The target is a nucleotidyltransferase family protein from Cytophagales, possibly a single domain of it.

Target sequence: MLELSGDGVLPPGRHRCQVDDFFNLFVKAFSTNAHRQRLFREWESYNDRLCARVGLTGLTQWIDGSFVTNKPFPNDIDFVTFIPHYLYEPFEDGLIEFYSTISLHDNGLDAYICPIYPAEHPSYQLTRQYRAAWQKRFKKNKDTSGEKGFLELIL

Starting binder: MDDFDFDDYDEDEYDNFTPSEKLTVAFILLYLDLLKDIRKVLREALEKGGITSQDFYMIAIDFFKFFMEVLRKFYEFLKEEQ

Predicted starting complex, target first:
């Protein structure tokens, strides 16, 4: 069962969940909080548009930040979506709206896209290094010297 | 190996990286911090009327493209130095 710890953050670790679990714990649990409802709708729209643009489903996304805490009014939703490198590398104006600076300004989503490579690709070790970097960033509890958790979804 | 499935995240994975792999991780983390600072500067400039919305989007896009190219070259350089 997905639950916050006593200090209002996810317990340490990578917590795979379904969209319904994410919604129930971080939107529905806050009842009539229009702010969280608006950010969640922006997040849903972002994912729909990204999946349609790249023509794939089943993308892995990690979600962090104050939205996945007990904070009533988080400024944004922080997340990274991992996409196959061949959909990223011809990346020009076709994915502009999904860049963090753009998505944060337009939609309140501190969203990142991270290319990944399969095991047989010469750049596979870069996938491991990106993964390690994002995990280190998302496990850090900025308010303490300890660790916290983050969410993993399959879109 | 399936890139879309991270069943075995090992906290010790990073500890077992080579020095060059750890440097790449550090560079990625530094970039994410730098991007945050640049977003703040661009946002303030936009709010004060120092740049247009068009400028904001163009600068954000160009900086991101430049950084991704530098990151890939940095990774390739460190991989050769192993």
């Amino acid at each position: 069962m997905l639950e916050l710890s006593g200090d209002g953050v996810l317990p340490p670790g990578r917590h795979r969940c379904q969209v319904d679990d994410f919604f129930n714990l971080f939107v529905k649990a806050f009842s009539t909080n229009a702010h969280r409802q608006r950010l969640f709708r922006e997040w849903e729209s972002y994912n729909d548009r990204l999946c349609a643009r790249v023509g794939l489903t089943g993308l892995t996304q990690w979600i962090d930040g104050s939205f996945v805490t007990n904070k009533p009014f988080p400024n944004d939703i922080d997340f990274v979506t991992f996409i196959p490198h061949y959909l990223y590398e011809p990346f020009e104006d076709g994915l502009i709206e999904f860049y963090s600076t753009i998505s944060l300004h337009d939609n309140g989503l501190d969203a990142y896209i991270c290319p990944i490579y399969p095991a047989e690709h010469p750049s596979y070790q870069l996938t491991r290094q990106y993964r390690a970097a994002w995990q280190k960033r998302f496990k850090k509890n900025k308010d303490t010297s300890g660790e916290k958790g983050f969410l993993e979804l399959i879109l | 190996m399936d890139d879309f499935d991270f069943d075995d995240y090992d906290e010790d994975e990073y500890d077992n990286f080579t020095p060059s792999e750890k440097l790449t991780v550090a560079f990625i983390l530094l970039y994410l911090d730098l991007l945050k600072d640049i977003r703040k500067v661009l946002r303030e400039a936009l709010e004060k009327g120092g740049i247009t919305s068009q400028d904001f989007y163009m600068i954000a896009i160009d900086f991101f493209k430049f950084f991704m190219e530098v990151l890939r070259k940095f990774y390739e350089f460190l991989k050769e130095e192993q």

All structures and binding effects described here were computed, not measured.

Trial 1 made Y9D, D12E and F17M in the binder's N-terminal loop. Y9 lay against target R14 and hydrogen-bonded to Q135, D12 had no stable partner, and F17 rested on target R128, Q129 and A132. Under these substitutions, predicted binding was essentially unaffected, so the starting design remained the incumbent. D9 and E12 made no lasting contact, and M17 kept R128 and Q129. A new salt bridge from binder D10 to target R14 may have offset the lost tyrosine.

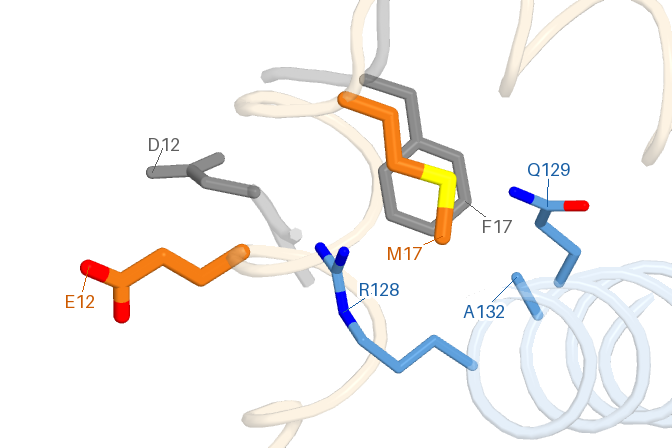
F17M and D12E with target R128, Q129 and A132; old side chains are gray, new ones orange and target residues blue. Only one of the repeated predictions is pictured each time, with dashes for its possible hydrogen bonds; the text goes by what most predictions agree on, which may be fewer bonds.

Trial 2 took Y9D and F17M alone, replacing the same aromatics at target R14 and Q135 and at R128, Q129 and A132. This binder was predicted to stick about as well as the incumbent, which stayed. D9 was again idle, while M17 covered all of the phenylalanine's partners, suggesting that a long, flexible hydrophobe could stand in for the ring.

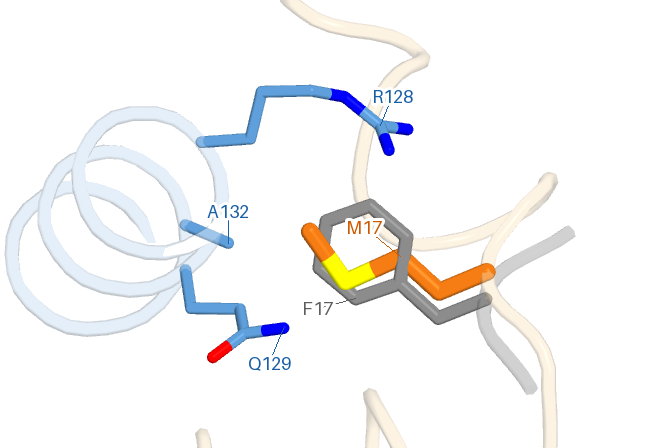
F17M with target R128, Q129 and A132.

Trial 3 combined L29Y in helix 1, where leucine sat on target A133 and K136, with Y57N in helix 2, where tyrosine only grazed target I102. So edited, the binder was expected to bind about as strongly, and neither change was kept. Y29 lay along target K136 and R137, and N57 touched T101 and hydrogen-bonded to the I102 backbone, apparently an even exchange.

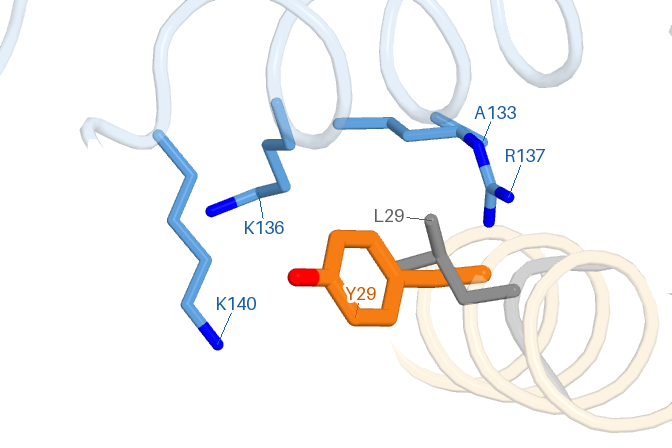
L29Y with target A133, K136, R137 and K140.

Trial 4 made V25I, L29K and L32I along helix 1. V25 contacted target Q129, A132 and A133; L29, target A133 and K136; and L32, target Y112, W134 and R137. Under these substitutions, modelled binding was far worse, and they were dropped. The pose shifted: I25 kept its partners, but I32 lost Y112 and K29 put a positive charge beside K136. Repulsion and poorer packing could both have contributed.

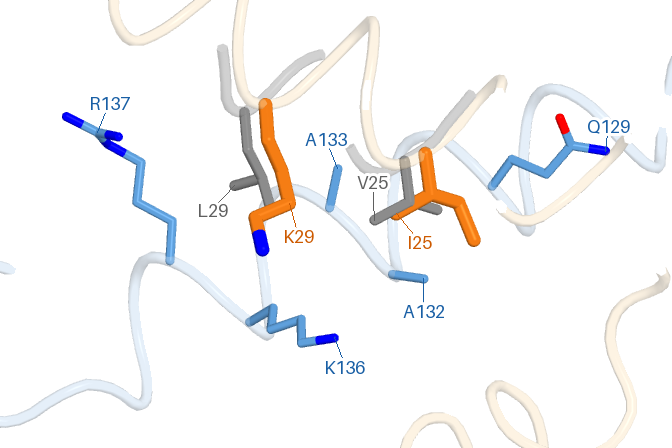
V25I and L29K with target Q129, A132, A133, K136 and R137.

Trial 5 paired D7Y, at a loop aspartate brushing target R14 and R16, with E21T, at a helix 1 glutamate lying on target Q129. The variant was predicted to stick far less well than the incumbent and was discarded. No reliable complex emerged, so I can only suggest that losing acids was costly opposite this arginine-rich surface.

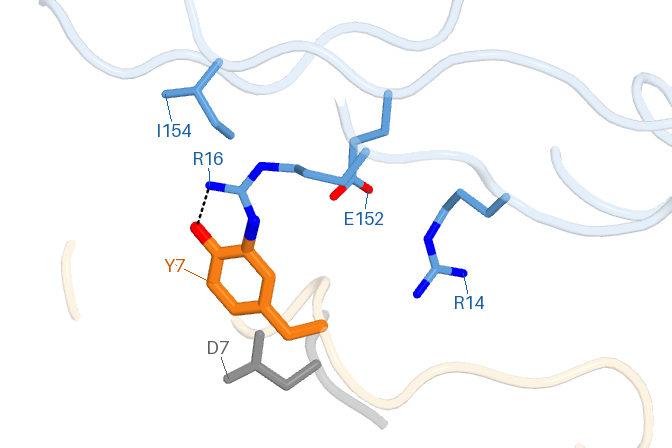
D7Y with target R14, R16, E152 and I154.

Trial 6 made F4Y, E13D and I61A. Loop residue F4 sat on target P84 and I116, E13 formed salt bridges with target R128 and R131, and I61 in helix 2 met target I96. So edited, the binder was expected to bind about as strongly, leaving the incumbent in place. Y4 extended its packing to target Y86, Y117 and P118 and hydrogen-bonded to H85. A61 still touched I96, but the shorter D13 lost R131, so gains and losses may have cancelled.

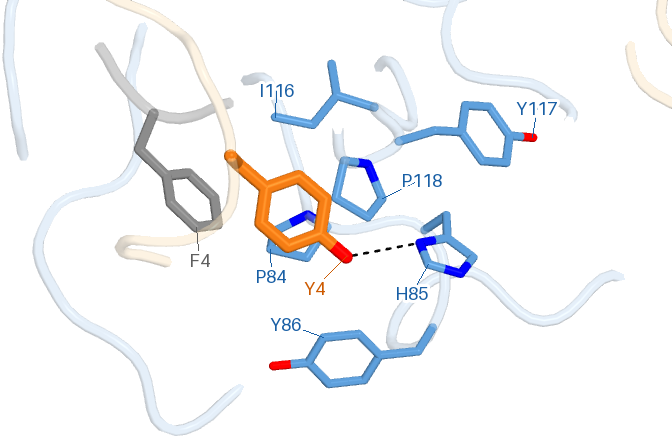
F4Y with target P84, H85, Y86, I116, Y117 and P118, the old binder overlaid on the new pose.

Trial 7 introduced E21L and V25M on successive turns of helix 1, where both original residues met target Q129 and the valine also touched A132 and A133. Predicted binding was far worse, and the pair was rejected. The binder could not be placed with confidence. Methionine may have crowded the close approach to the alanines, or the glutamate, also replaced in trial 5, may have mattered.

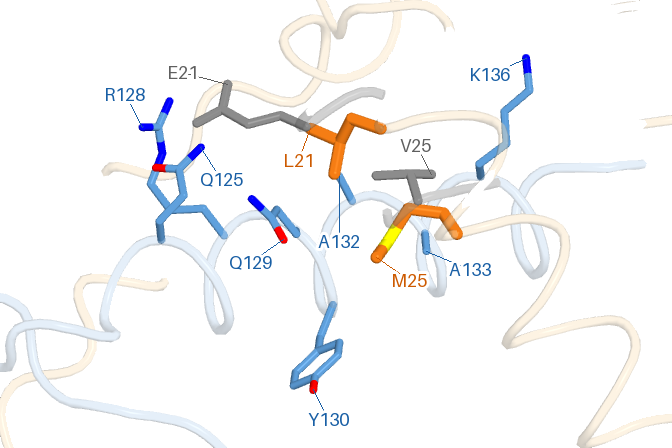
V25M and E21L with target Q125, R128, Q129, Y130, A132, A133 and K136.

Trial 8 made R39M and K65E. In helix 1, R39 lay on target T101, paired with D110 and hydrogen-bonded to Y112; in helix 2, K65 paired with target E92 and D93. The variant was predicted to stick far less well than the incumbent and was set aside. Its placement was uncertain, but the chemistry suggests a cause: methionine cannot form a salt bridge, and glutamate would face other acids.

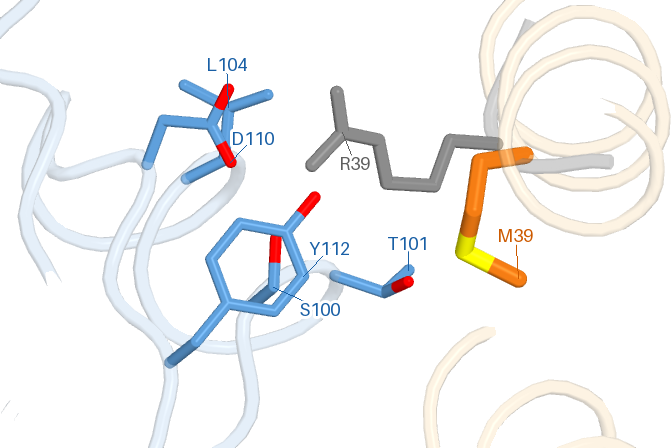
R39M with target S100, T101, L104, D110 and Y112, the variant overlaid on the earlier pose.

Trial 9 brought in valines through E11V, F17V and Y57V. E11 had no regular partner, F17 covered target R128, Q129 and A132, and Y57 skimmed target I102. This binder was expected to bind far less strongly and was not kept. No trustworthy pose was found. Valine at 17 perhaps lacked the reach of phenylalanine or methionine, though the other substitutions could equally have been responsible.

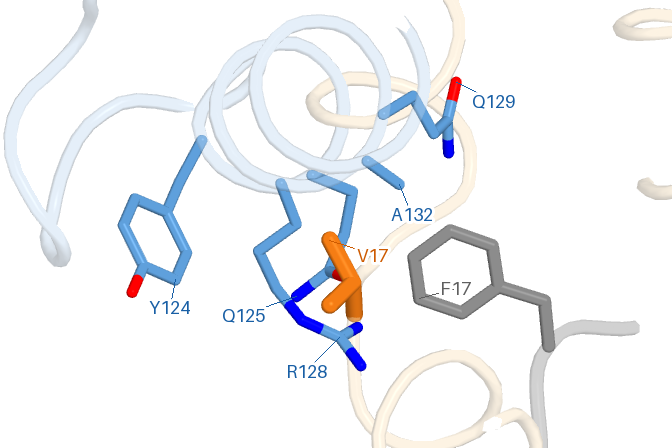
F17V with target Y124, Q125, R128, Q129 and A132, the variant overlaid on the earlier pose.

Trial 10 combined D3F, at a loop position just brushing target P118 and A119, with R43P, at a helix 1 arginine hydrogen-bonded to target H105. Under these substitutions, computed binding was worse, and the incumbent stayed. F3 settled onto target P84, H85, Y86 and P118, while P43 contacted nothing consistently. Proline lacks the backbone NH that a helix uses, and local distortion may have outweighed the added packing.

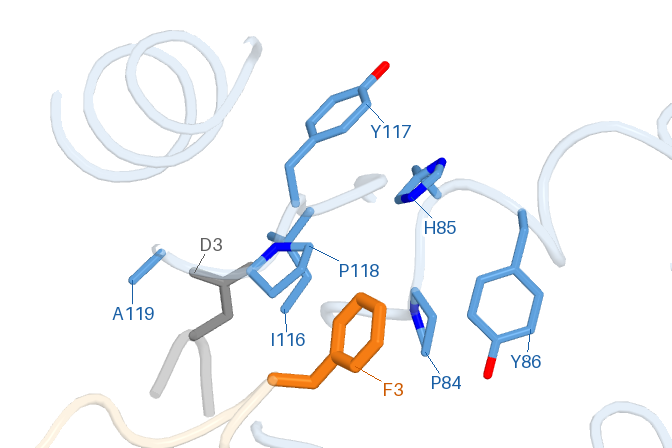
D3F with target P84, H85, Y86, I116, Y117, P118 and A119.

Trial 11 made F4Y, D10P and L35M. F4 rested on target P84 and I116, loop residue D10 had no stable partner, and L35 in helix 1 touched target Y112. The variant was predicted to stick better than the incumbent and replaced it. Y4 again reached target Y117 and P118 and hydrogen-bonded to H85, while M35 moved to T101. P10 stayed off the target but may have stiffened the loop. Since F4Y also appeared in the neutral trial 6, it cannot simply take the credit.

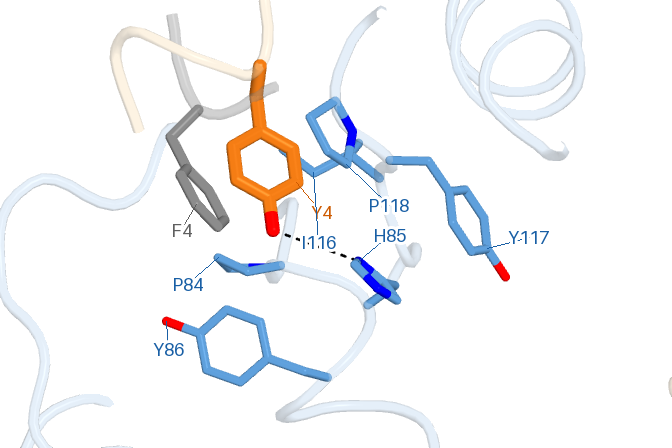
F4Y with target P84, H85, Y86, I116, Y117 and P118, the old binder overlaid on the new pose.

Trial 12 changed helix 2 with M68S and L71P, where M68 lay on target Y88 and L71 on target Y130. So edited, the binder was expected to bind more strongly, and it became the incumbent. S68 only skimmed target Y88 and E92, P71 kept Y130, and binder R39 rearranged its contacts around target S100 and L104. These contacts do not explain the gain, which is surprising for a proline within a helix.

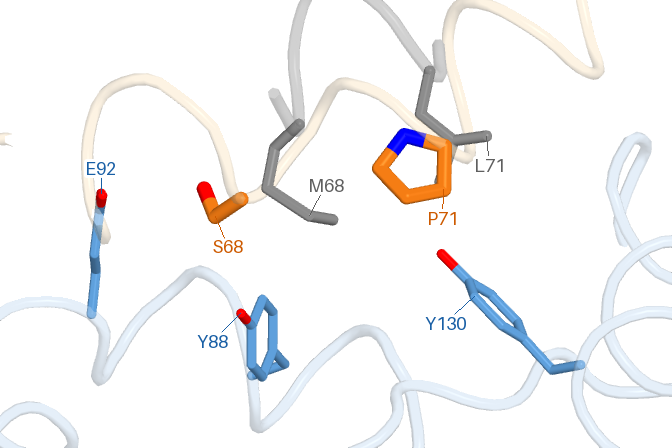
M68S and L71P with target Y88, E92 and Y130.

Trial 13 made D5G and T24N. Loop residue D5 by then only grazed target Y124 and R131, and T24 in helix 1 leaned on target Q129. Predicted binding was better, and both were carried forward. N24 hydrogen-bonded to Q129, a natural pairing of amides. G5 itself hardly touched the target, but the flanking Y4 and F6 gained backbone hydrogen bonds to target R131 and R14, as though glycine had let the loop settle. Either substitution could have contributed.

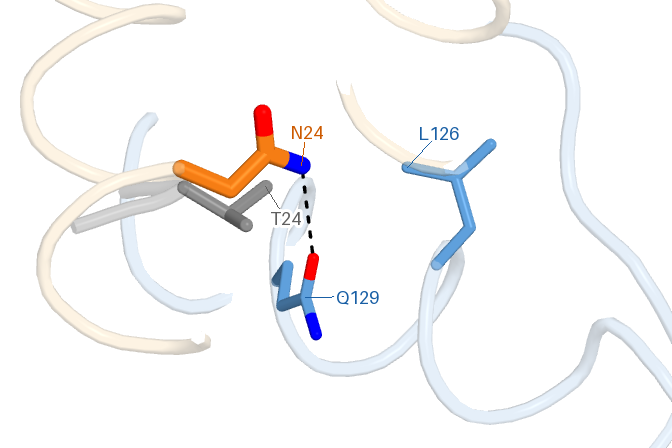
T24N with target L126 and Q129.

Trial 14 added positive charge with N16R, at a loop position without a regular partner, and L46K, at a helix 1 leucine grazing target H105. The variant was predicted to stick less well than the incumbent and was dropped. R16 on the binder found no partner, and K46 only brushed target I102 and L104. Binder F56 and Y57 lost packing on target T101, H105 and I102, suggesting that this edge had loosened.

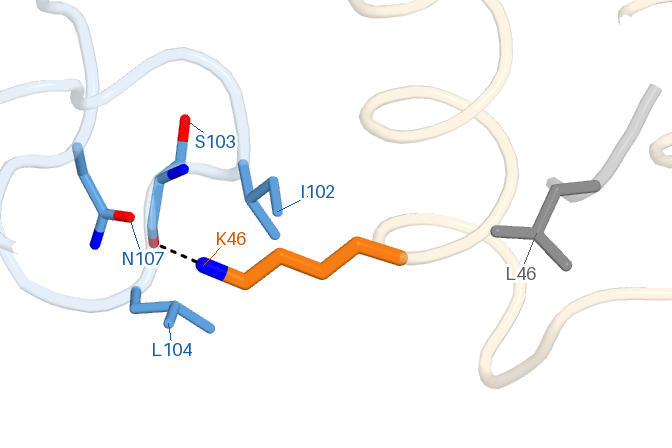
L46K with target I102, S103, L104 and N107, the old binder overlaid on the new pose.

Trial 15 paired D2S, near the N-terminus where aspartate touched target P118, with F66M, at a helix 2 position lacking lasting target contact. This binder was expected to bind about as strongly, so the incumbent stayed. S2 still touched P118 and M66 remained uninvolved, implying that neither the charge nor the ring was essential.

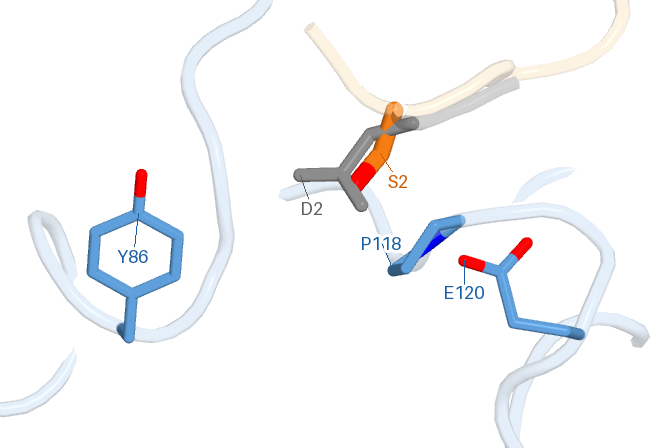
D2S with target Y86, P118 and E120.

Trial 16 combined D2S, again at the contact with target P118, with R43L, whose arginine now only skimmed target L104. Under these substitutions, modelled binding was essentially unaffected, and neither was kept. S2 lost its contact, while L43 packed against target H105. Position 43 thus appeared to accept a helix-friendly hydrophobe, consistent with proline having been the trouble in trial 10.

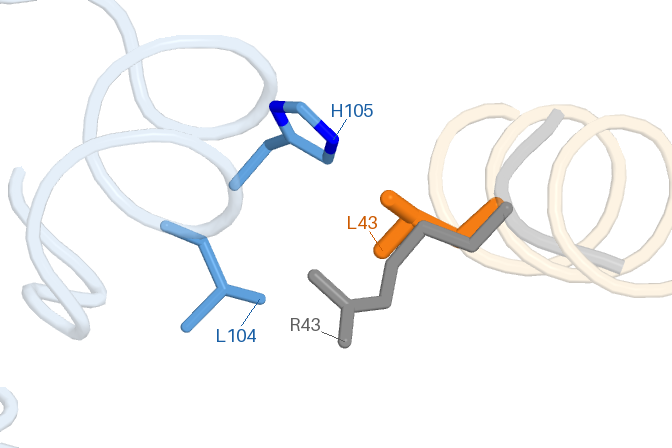
R43L with target L104 and H105.

Trial 17 made D8I, F17M and L46K. Loop residue D8 had no stable partner, F17 covered target R128, Q129 and A132, and L46 grazed target H105. The variant was predicted to stick far less well than the incumbent and was rejected. I8 touched nothing consistently, M17 kept the ring's partners, and K46 packed against and hydrogen-bonded to H105. These contacts gave no clear reason for the loss.

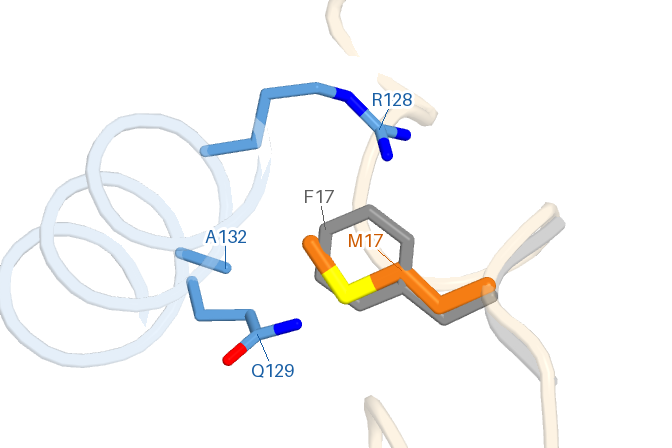
F17M with target R128, Q129 and A132.

Trial 18 used only D8I and L46K, replacing the unpartnered aspartate and the leucine near target H105. So edited, the binder was expected to bind far less strongly, and the incumbent stayed; F17M was therefore not needed for the drop. I8 remained idle. K46 met target I102 and formed a salt bridge with D106, but binder L32 lost target Y112 and R39 lost T101. Every L46K variant fared worse, yet none isolated it, and removing an acid near the target's basic surface may also have hurt.

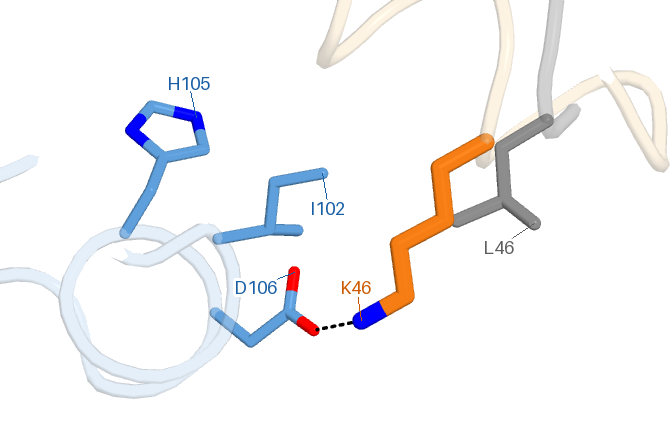
L46K with target I102, H105 and D106.

Trial 19 shortened acids through E13D and E69D. Loop residue E13 bridged target R128 and R131, and E69 in helix 2 just brushed target Y88. Predicted binding was essentially unaffected, and the incumbent was retained. D13 held only R128, as in trial 6, and D69 sat near the like-charged target E89. Both costs were presumably small.

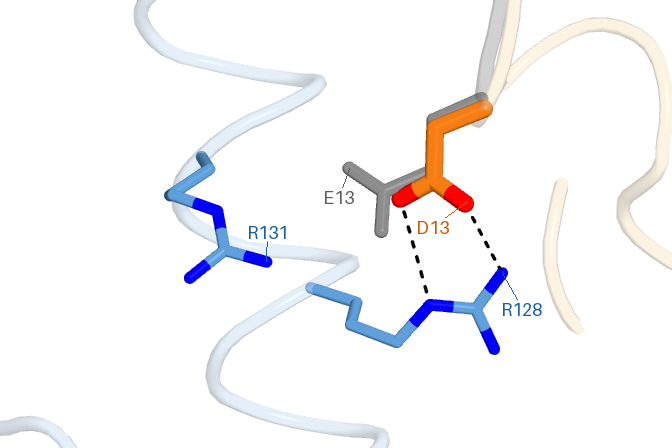
E13D with target R128 and R131.

The best design was that of trial 13, carrying F4Y, D5G, D10P, T24N, L35M, M68S and L71P. It was predicted to bind far better than the start, with a confidently modelled interface.

Final binder: MDDYGFDDYPEDEYDNFTPSEKLNVAFILLYLDLMKDIRKVLREALEKGGITSQDFYMIAIDFFKFFSEVPRKFYEFLKEEQ

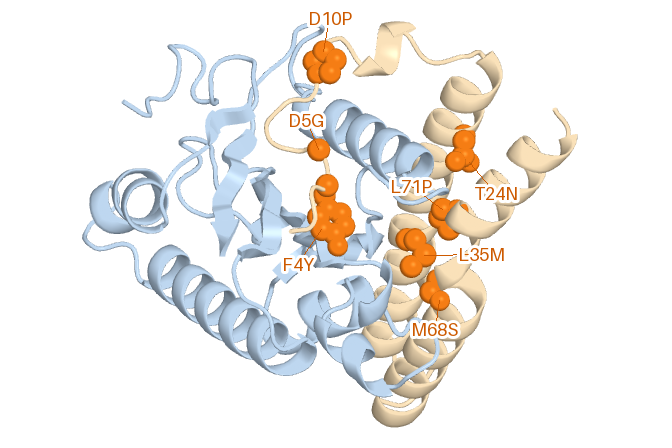
The final complex, with the target pale blue, the binder pale orange and the side chains that differ from the start as orange spheres.

Overall, the predictions favored an acidic N-terminal loop anchored by aromatics: binder Y4 on target P84 and I116 to P118, and F6 on target W62, F82 and R131. Binder D7, E11 and E13 paired with target R16, K139, and R128 and R131, respectively. Position 17 suited phenylalanine or methionine, and glycine at 5 and proline at 10 accompanied gains.

Along helix 1, they favored E21 and an amide at 24 against target Q129, then hydrophobes at 25, 28, 29 and 32 over target A133 and its neighbours, compact at 25 but with room for tyrosine at 29. Charges were best complementary, with binder D33 facing target R137 and R39 facing target D110. Helix 2 supplied mainly nonpolar packing, from F56, Y57, I61, F64, P71 and Y75.

The predictions argued against lysine at 29 or 46, proline at 43, valine at 17, methionine at 25, an acid at 65, and replacing D7, D8, E21 or R39 with uncharged residues. Each came with other substitutions, so these warnings remain inferences.